How does an antibody grip a surface where acidic side chains, exposed aromatic rings and a long polar loop lie side by side? Charges and backbone groups need partners when they lose their water, while rings favor nonpolar cover. That is the problem posed by this site on a DUF7660 domain-containing protein.

Target sequence: MTMELESYLDKVIDEASFLEFARALQADKADEDRSEKKNPSNPYSHGCNGWQNTTIEGFLESAAAWAEDCDFGEALEPNANPWKKFALFLYGGKIYE

Starting antibody Fv: VH: EVQLQQSGAELVRPGALVKLSCKASGFTSTNYFIHWVKQRPEQGLEWIGWIYLLTLILIYDPRFRGKASITADTSSNTAYLQLSSLTSEDAAVYYCATLQKLGGEMLNYWGQGTTLTVSA VL: DIQMTQSPSSLFASLGGKVTITCKASQDTRNDLAWFQHKPGKGPRLLIHYASYLQPGIPSRFSGSGSGRDYSFSISNLEPEDIATYYCLQYKGLKTFGGGTKLEIK

Predicted structure:
Amino acid sequence: MTMELESYLDKVIDEASFLEFARALQADKADEDRSEKKNPSNPYSHGCNGWQNTTIEGFLESAAAWAEDCDFGEALEPNANPWKKFALFLYGGKIYE
Amino acid sequence: EVQLQQSGAELVRPGALVKLSCKASGFTSTNYFIHWVKQRPEQGLEWIGWIYLLTLILIYDPRFRGKASITADTSSNTAYLQLSSLTSEDAAVYYCATLQKLGGEMLNYWGQGTTLTVSA
Amino acid sequence: DIQMTQSPSSLFASLGGKVTITCKASQDTRNDLAWFQHKPGKGPRLLIHYASYLQPGIPSRFSGSGSGRDYSFSISNLEPEDIATYYCLQYKGLKTFGGGTKLEIK
């Protein structure tokens, strides 16, 4: 399951593939939220898909911090086009604390 | 039973390059981070950076950019720390660790440490 | 980059006593702060995460508190096994350890 989201991220090159990734990211969070509802944990824990941020404010804060701290992933993918950089930004909102 | 097994002690010359390894076992997926931490008596613990095994996305503390290079081989669940242009300041014990929130817990596994000695 | 100031740098205490260690962050860490115990020859051991949440298997005589930029860690009923160096770690974004506190017990 996690391999599917990252496949969409790897494929981002334009507006259409970015939107596909964004929808996959939304579905990944929805799946984690559904799992958390069945097996609630304390408010400081995170779900099974590895989301490090559980609020919109936290997600955006982490995405922005990621962009500042790693230059939009420049070391990982130098000279990425803007759609890929934006996808990496959003993905940072999931995995960065 | 999660374990992080680090490579053995290294003795290297100034200006050389070294690559340390950290093999993870007992994980059921690649959905985990490997952190690298430097430990010197005078400086305590210093965080170097992490790599996310699922995507190979990584981040460094700015003080270690140009000095440290973190990589991983997902097929063997092994992370690597490469240190270049070694000086006496690089002599330390280097730890790998998992530190992340997952499933109502904080995952906390540490390797045994690798001692790096730099001598002429 | 968040700076962490840990105090004191060293402590002497008696068995059965209580000690308190503090960490002050240069910015709000939103309780993304952990406390580690480090003994020679071993990897660090996580005691507390999210400022006050005790790890499974860690005795309740260890505690943490604080929020924002100011965090405290205490050990009560000190035992010989508590001789170690203790570190805070802020883990919001880039990770930063405090300078450490060496604890010795008499």
């Amino acid at each position: 399951m996690t391999m599917e989201l990252e496949s969409y991220l790897d494929k981002v090159i334009d507006e259409a593939s970015f939107l596909e990734f964004a929808r996959a990211l939304q579905a990944d969070k929805a799946d984690e939220d559904r799992s958390e509802k069945k097996n609630p944990s304390n408010p400081y824990s995170h779900g099974c898909n590895g989301w490090q941020n559980t609020t919109i404010e936290g997600f955006l804060e982490s995405a922005a911090a990621w962009a500042e701290d790693c230059d939009f992933g420049e070391a990982l993918e130098p000279n990425a086009n803007p759609w890929k950089k934006f996808a990496l930004f959003l993905y940072g909102g999931k995995i960065y604390e | 039973e999660v374990q992080l097994q680090q490579s053995g002690a290294e003795l290297v010359r100034p200006g050389a390059l070294v690559k340390l390894s950290c093999k993870a076992s007992g994980f059921t997926s690649t959905n985990y981070f490997i952190h690298w931490v430097k430990q010197r008596p005078e400086q305590g613990l210093e965080w170097i950076g992490w790599i996310y095994l699922l995507t190979l996305i990584l981040i460094y503390d700015p003080r270690f950019r140009g000095k440290a290079s973190i990589t991983a081989d997902t097929s063997s669940n092994t992370a690597y720390l490469q240190l270049s242009s070694l000086t006496s300041e690089d002599a330390a014990v280097y730890y790998c660790a998992t530190l992340q929130k997952l499933g109502g817990e904080m995952l906390n596994y540490w390797g045994q440490g690798t001692t790096l000695t730099v001598s002429a | 980059d968040i700076q962490m100031t840990q105090s004191p740098s060293s402590l002497f205490a008696s068995l059965g006593g209580k000690v308190t260690i503090t960490c002050k962050a240069s910015q709000d860490t939103r309780n993304d702060l952990a406390w580690f115990q480090h003994k020679p020859g071993k990897g660090p051991r996580l005691l507390i995460h999210y400022a006050s949440y005790l790890q499974p298997g860690i005795p309740s005589r260890f505690s943490g508190s604080g929020s924002g930029r100011d965090y405290s860690f205490s050990i009560s009923n000190l035992e010989p096994e508590d001789i170690a160096t203790y570190y805070c770690l802020q883990y919001k974004g880039l990770k930063t350890f405090g300078g450490g506190t060496k604890l010795e017990i008499k």

Every structure and outcome here is computed, and none is measured. Numbering is sequential along each chain. Each variant is made from, and compared with, the best design so far, called the incumbent.

Initially, the heavy-chain CDR-H2 loop covers target W66, Y91, I95 and Y96, CDR-H3 meets the target loop around H46 and Q52, and basic light-chain residues pair with target E61 and E97.

Statement: heavy-chain E to G at position 105, with light-chain Y to R at position 50, would impair recognition. True?

Result: Not true; predicted recognition holds about steady, and the incumbent stays. Heavy-chain E105 only grazes target S45, and neither residue at light-chain position 50 makes a lasting contact, so there is apparently little to lose. Heavy-chain K101 gains contacts with target Q52.

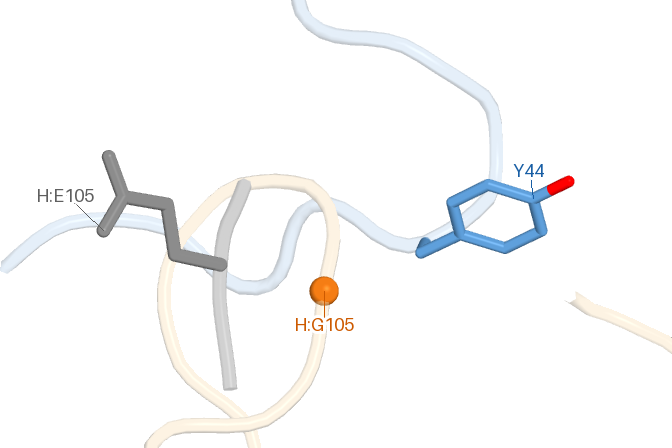
Heavy-chain E to G at position 105 near target Y44, with the old side chain gray, the new orange and target residues blue. The close-ups each come from a single predicted structure, whose polar contacts are dashed; the text goes by what most predictions agree on, which may be fewer bonds.

Assume heavy-chain L to M at position 54 and light-chain G to L at position 93 are introduced. Is binding predicted to drop?

Result: Yes, it is predicted to drop sharply. In the incumbent, heavy-chain L54 rests against target E6, and light-chain G93 hydrogen-bonds with target E97, backbone to backbone. A side chain might obstruct that close approach, but the variant cannot be placed reliably, and either mutation could be responsible.

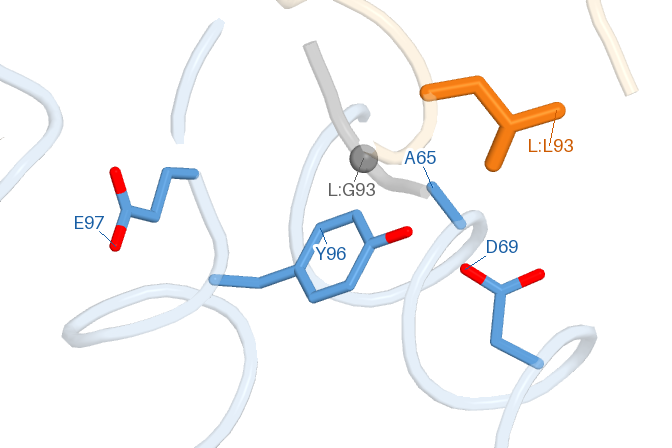
Light-chain G to L at position 93, with target A65, D69, Y96 and E97.

Do heavy-chain L to F at position 54 and L to N at position 56, with light-chain Y to N at position 50, improve or worsen binding?

Result: They worsen predicted binding. Of the replaced residues, only heavy-chain L54 makes a firm contact, with target E6. A rigid ring may fit poorly there, though no dependable structure emerges to confirm it.

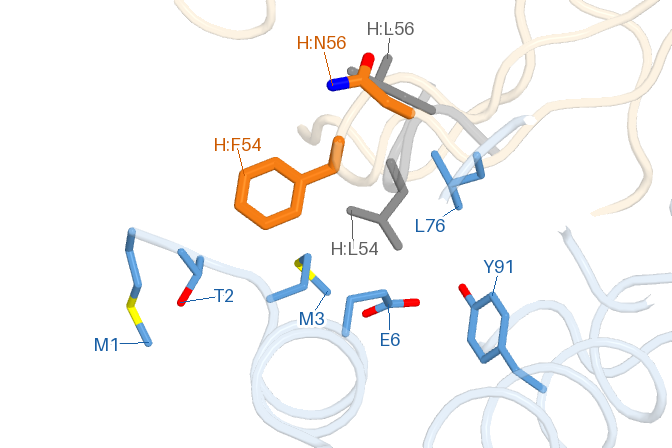
Heavy-chain L to F at position 54 and L to N at position 56, with target E6, L76 and Y91.

Is affinity gained or lost with heavy-chain K to S at position 101, plus light-chain Y to I at position 50 and G to I at position 93?

Result: Much predicted affinity is lost. Heavy-chain K101 normally lies against target H46 and bonds through its backbone to target Q52. Serine's shorter reach or crowding at light-chain position 93 could matter, but the new arrangement is uncertain.

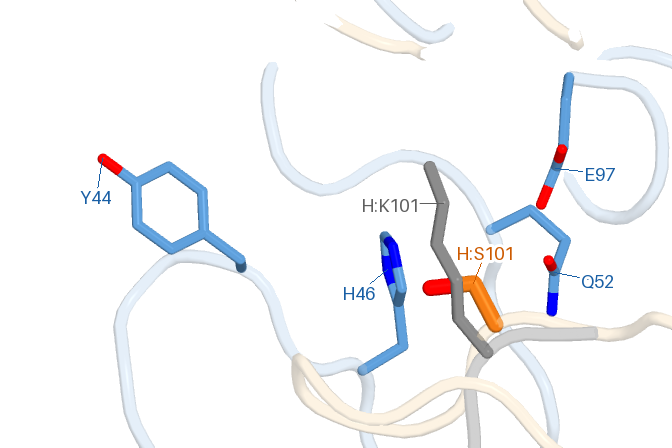
Heavy-chain K to S at position 101, overlaid on the earlier pose, with target Y44, H46, Q52 and E97.

Does binding get worse or better with heavy-chain L to Y at position 54, G to N at position 103 and G to S at position 104?

Result: Far worse, the prediction suggests, with no reliable placement. Both glycines skim target S45 and H46. Replacing them may restrict the bending of CDR-H3, although the ring introduced near target E6 is equally suspect.

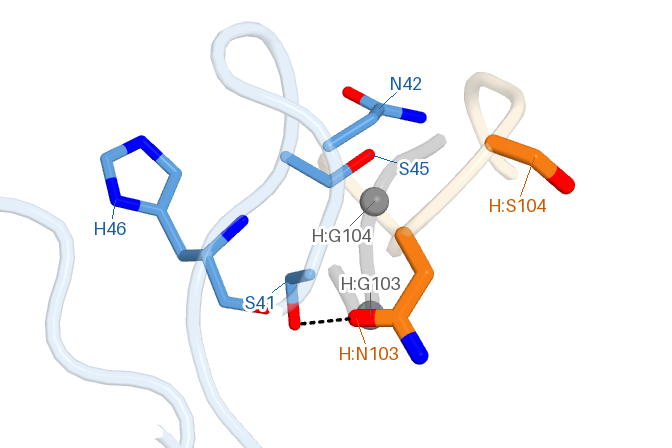
Heavy-chain G to N at position 103 and G to S at position 104, with target S41, N42, S45 and H46.

Give a verdict on heavy-chain K to L at position 101 and E to G at position 105, with light-chain D to E at position 32: tighter, looser or the same?

Result: Much looser in the prediction, so the starting design remains the incumbent. Light-chain D32 brushes target E97, and a longer acid could bring like charges closer. With the geometry unresolved, losing the heavy-chain lysine's positive charge is another possible cause.

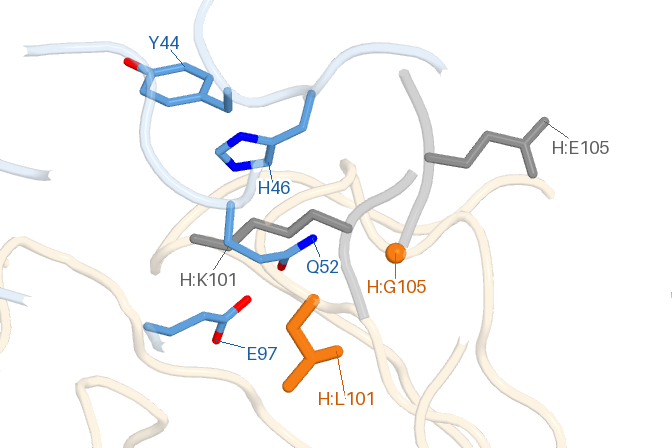
Heavy-chain K to L at position 101 and E to G at position 105, overlaid on the earlier pose, with target Y44, H46, Q52 and E97.

Statement: heavy-chain N to K at position 31, with light-chain D to K at position 32, would impair recognition. True?

Result: Not true; predicted recognition improves, and this variant becomes the incumbent. Light-chain K32 settles against target E97, plausibly replacing repulsion with attraction, although light-chain K95 loses its salt bridge there. Heavy-chain K31, like the asparagine, only grazes target C48 and N49, while heavy-chain G104 gains a backbone hydrogen bond with target H46. Neither mutation is tested alone.

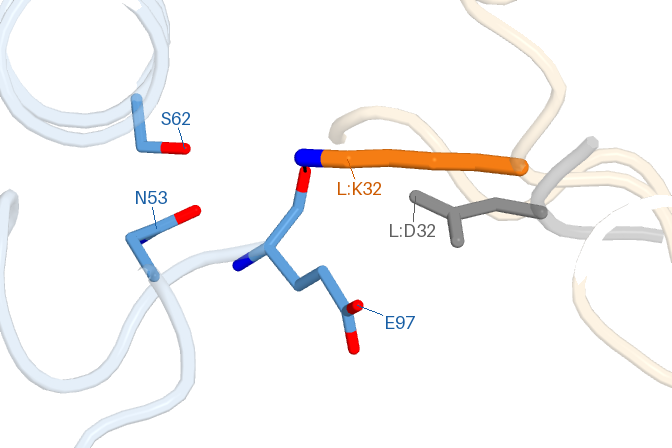
Light-chain D to K at position 32, with target N53, S62 and E97.

Assume heavy-chain F to W at position 33 and L to Y at position 102 are introduced, with light-chain K to R at position 92. Is binding predicted to drop?

Result: No, it is predicted to stay about level, and the incumbent stands. Heavy-chain W33 adds contact with target Q52, but heavy-chain Y102 meets target C48 more lightly than leucine does. Light-chain R92 preserves the salt bridge to target E61. Gains and losses seem to cancel.

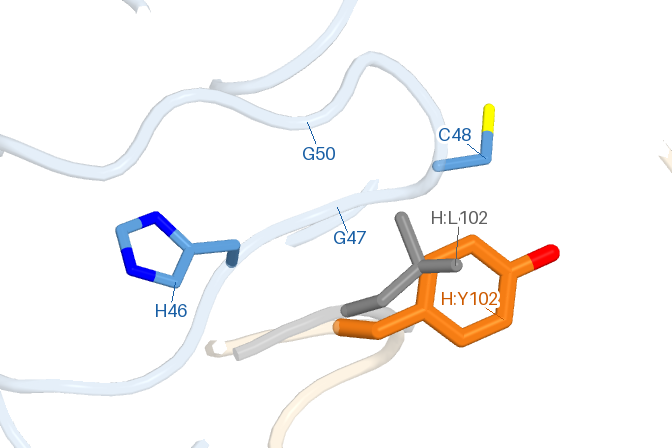
Heavy-chain L to Y at position 102, with target H46, G47, C48 and G50.

Does heavy-chain I to W at position 59, with light-chain Y to M at position 50 and Y to F at position 91, improve or worsen binding?

Result: It worsens predicted binding. The tryptophan adds a hydrogen bond to target D69, but target E97 loses contacts with heavy-chain K101 and light-chain K32 and G93, and scarcely meets light-chain F91. Loosening that network probably outweighs the local gain.

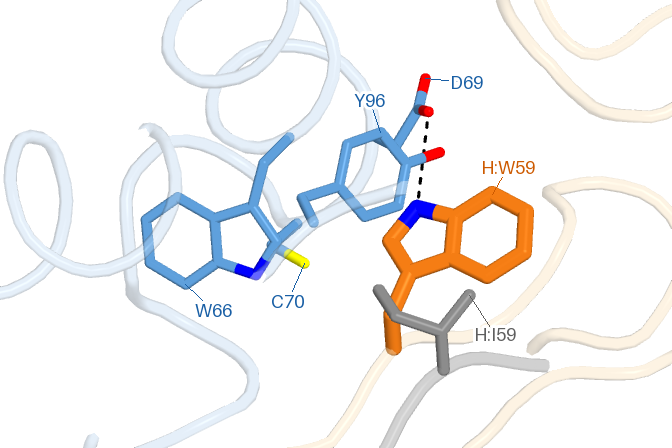
Heavy-chain I to W at position 59, with target W66, D69, C70 and Y96.

Is affinity gained or lost with heavy-chain E to F at position 105, plus light-chain R to D at position 30 and L to H at position 94?

Result: Predicted affinity falls steeply. Light-chain R30 forms salt bridges with target E57 and E61, which aspartate would likely repel. The contact between light-chain L94 and target D69 is also at risk. Without a trustworthy structure, the cause stays open.

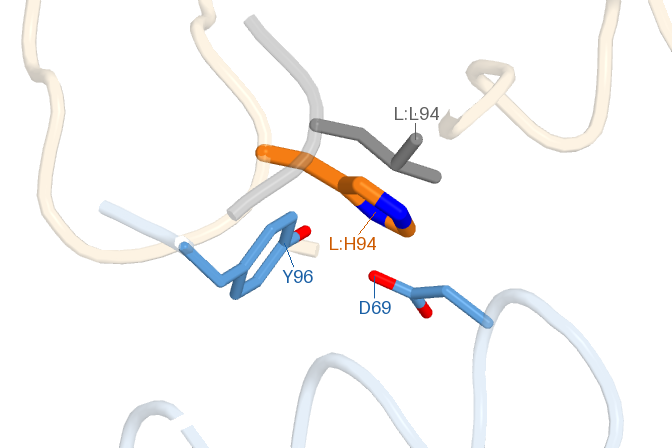
Light-chain L to H at position 94, with target D69 and Y96.

Does binding get worse or better with heavy-chain I to K at position 59 and E to Q at position 105, plus light-chain Y to T at position 91?

Result: Better, by prediction, and all three mutations carry forward. Heavy-chain K59 keeps contact with target Y96 but leaves W66 and C70, heavy-chain Q105 meets target S41, and light-chain T91 only brushes target E97. The antibody shifts: heavy-chain W50 now hydrogen-bonds to the backbone of target E97, while heavy-chain K101 gives up target H46 and E97 to lie against Q52. The benefit may come from this overall reseating.

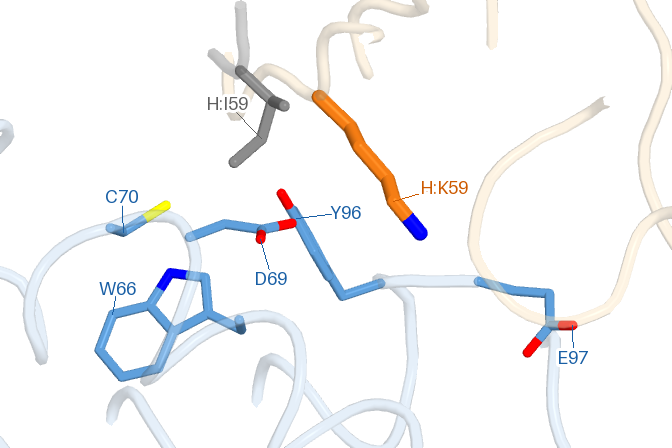
Heavy-chain I to K at position 59, with target W66, D69, C70, Y96 and E97.

Give a verdict on heavy-chain K to L at position 101 and L to Y at position 102, with light-chain K to R at position 92: tighter, looser or the same?

Result: Tighter in the prediction, making this the incumbent. Heavy-chain L101 and light-chain R92 retain their predecessors' contacts with target Q52 and E61, respectively. Heavy-chain Y102 keeps target P43 and C48, reaches E32 and E36, and hydrogen-bonds to the backbone of S35 and E36, as a hydroxyl-tipped ring can. Each mutation appears earlier in a variant that brings no gain, so the shifted pose or accompanying mutations probably matter.

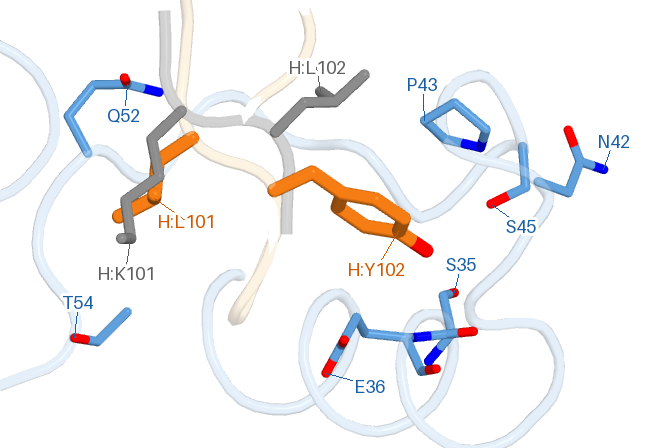
Heavy-chain L to Y at position 102 and K to L at position 101, with target S35, E36, P43 and Q52.

Statement: heavy-chain Y to Q at position 102 and G to S at position 103 would impair recognition. True?

Result: True, predicted recognition suffers. Glutamine holds none of the tyrosine's contacts, serine merely grazes target C48, and heavy-chain F27 and Y109 release target Y44. Polarity alone may not replace the ring, though the lost glycine could contribute.

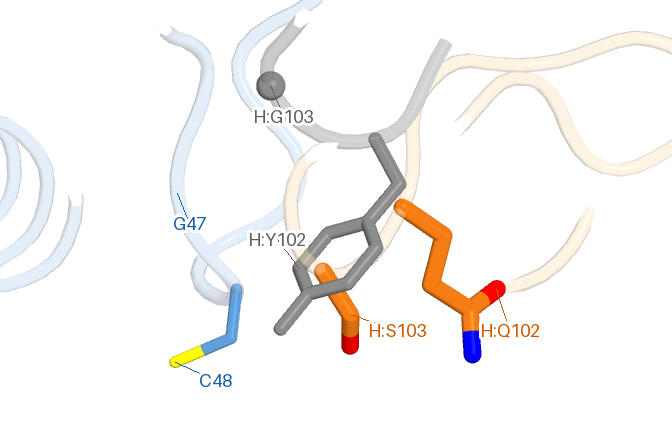
Heavy-chain Y to Q at position 102 and G to S at position 103, with the old binder overlaid on the new pose near target G47 and C48.

Assume heavy-chain K to H at position 31 and T to G at position 55 are introduced. Is binding predicted to drop?

Result: Yes, a large drop is predicted. Histidine, usually neutral, hydrogen-bonds to the backbone of target N49 but forfeits lysine's salt bridge with target E4. Glycine loses most of threonine's contact with target Y91. Both losses plausibly count.

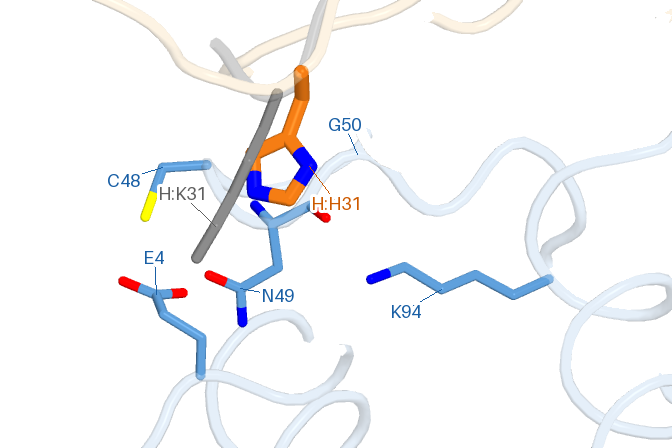
Heavy-chain K to H at position 31, with target E4, N49 and G50.

Do heavy-chain W to I at position 50 and I to R at position 57, with light-chain G to N at position 93, improve or worsen binding?

Result: They greatly worsen predicted binding. The heavy-chain replacements abandon target W66, Y91, I95 and Y96, suggesting that this patch needs broad nonpolar cover. Target E97 also loses hydrogen bonds with heavy-chain position 50 and light-chain position 93, and its salt bridge with light-chain K32.

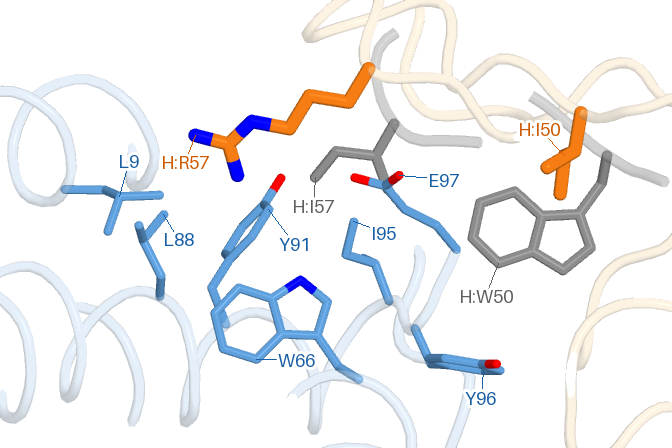
Heavy-chain I to R at position 57 and W to I at position 50, with target W66, Y91, I95, Y96 and E97.

Is affinity gained or lost with heavy-chain K to N at position 31, K to I at position 59 and L to N at position 101?

Result: Predicted affinity drops markedly, and the incumbent stays. Heavy-chain N101 adds hydrogen bonds to target Q52 and E97, and heavy-chain I59 regains target W66 and C70. However, the salt bridge to target E4 disappears, as do bonds from heavy-chain W50 and light-chain K95 to the backbone of target E97. These mixed changes do not fully explain so large a fall.

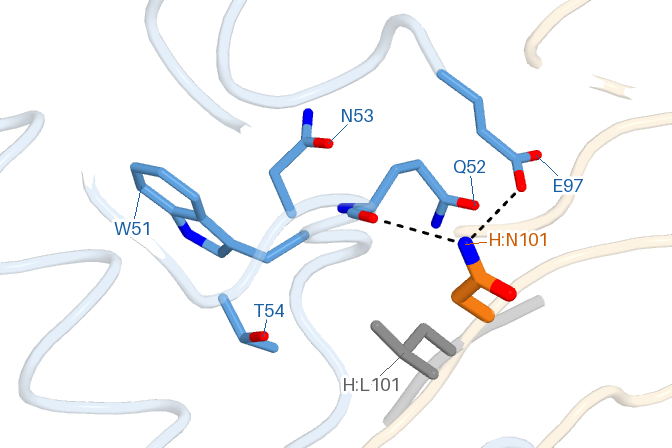
Heavy-chain L to N at position 101, with target Q52, N53 and E97.

The best design ranks far above the start in predicted binding. It carries heavy-chain K31, K59, L101, Y102 and Q105, with light-chain K32, T91 and R92.

Final sequence: VH: EVQLQQSGAELVRPGALVKLSCKASGFTSTKYFIHWVKQRPEQGLEWIGWIYLLTLILKYDPRFRGKASITADTSSNTAYLQLSSLTSEDAAVYYCATLQLYGGQMLNYWGQGTTLTVSA VL: DIQMTQSPSSLFASLGGKVTITCKASQDTRNKLAWFQHKPGKGPRLLIHYASYLQPGIPSRFSGSGSGRDYSFSISNLEPEDIATYYCLQTRGLKTFGGGTKLEIK

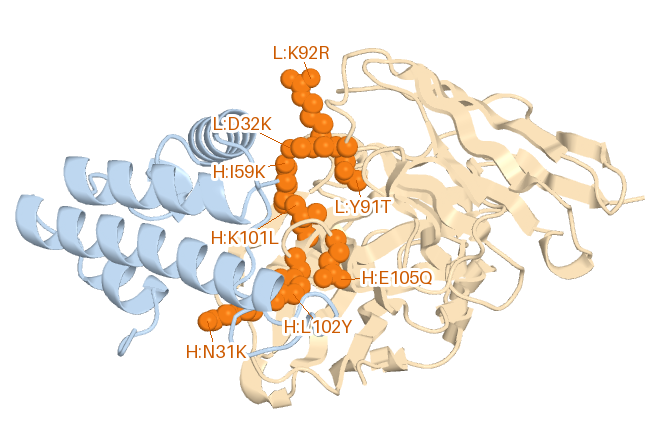
The final complex, with the target pale blue, the binder pale orange and side chains that differ from the start as orange spheres.

Because mutations come in groups, individual preferences remain inferences. The predictions favor positive charge opposite the target's acids: heavy-chain K31 for target E4, light-chain R30 and R92 for target E61, and light-chain K32 for target E97. They favor aromatic or aliphatic cover from heavy-chain F33, W50, Y52 and I57 over the patch around target I95. Along the target loop, they favor a hydrogen-bonding ring at heavy-chain position 102, with heavy-chain F27, L107 and Y109 surrounding target Y44.

They argue against acids at light-chain positions 30 and 32, against replacing light-chain G93 or heavy-chain L54, G103 and G104, and against gaining local contacts at the expense of the backbone hydrogen bonds around target E97.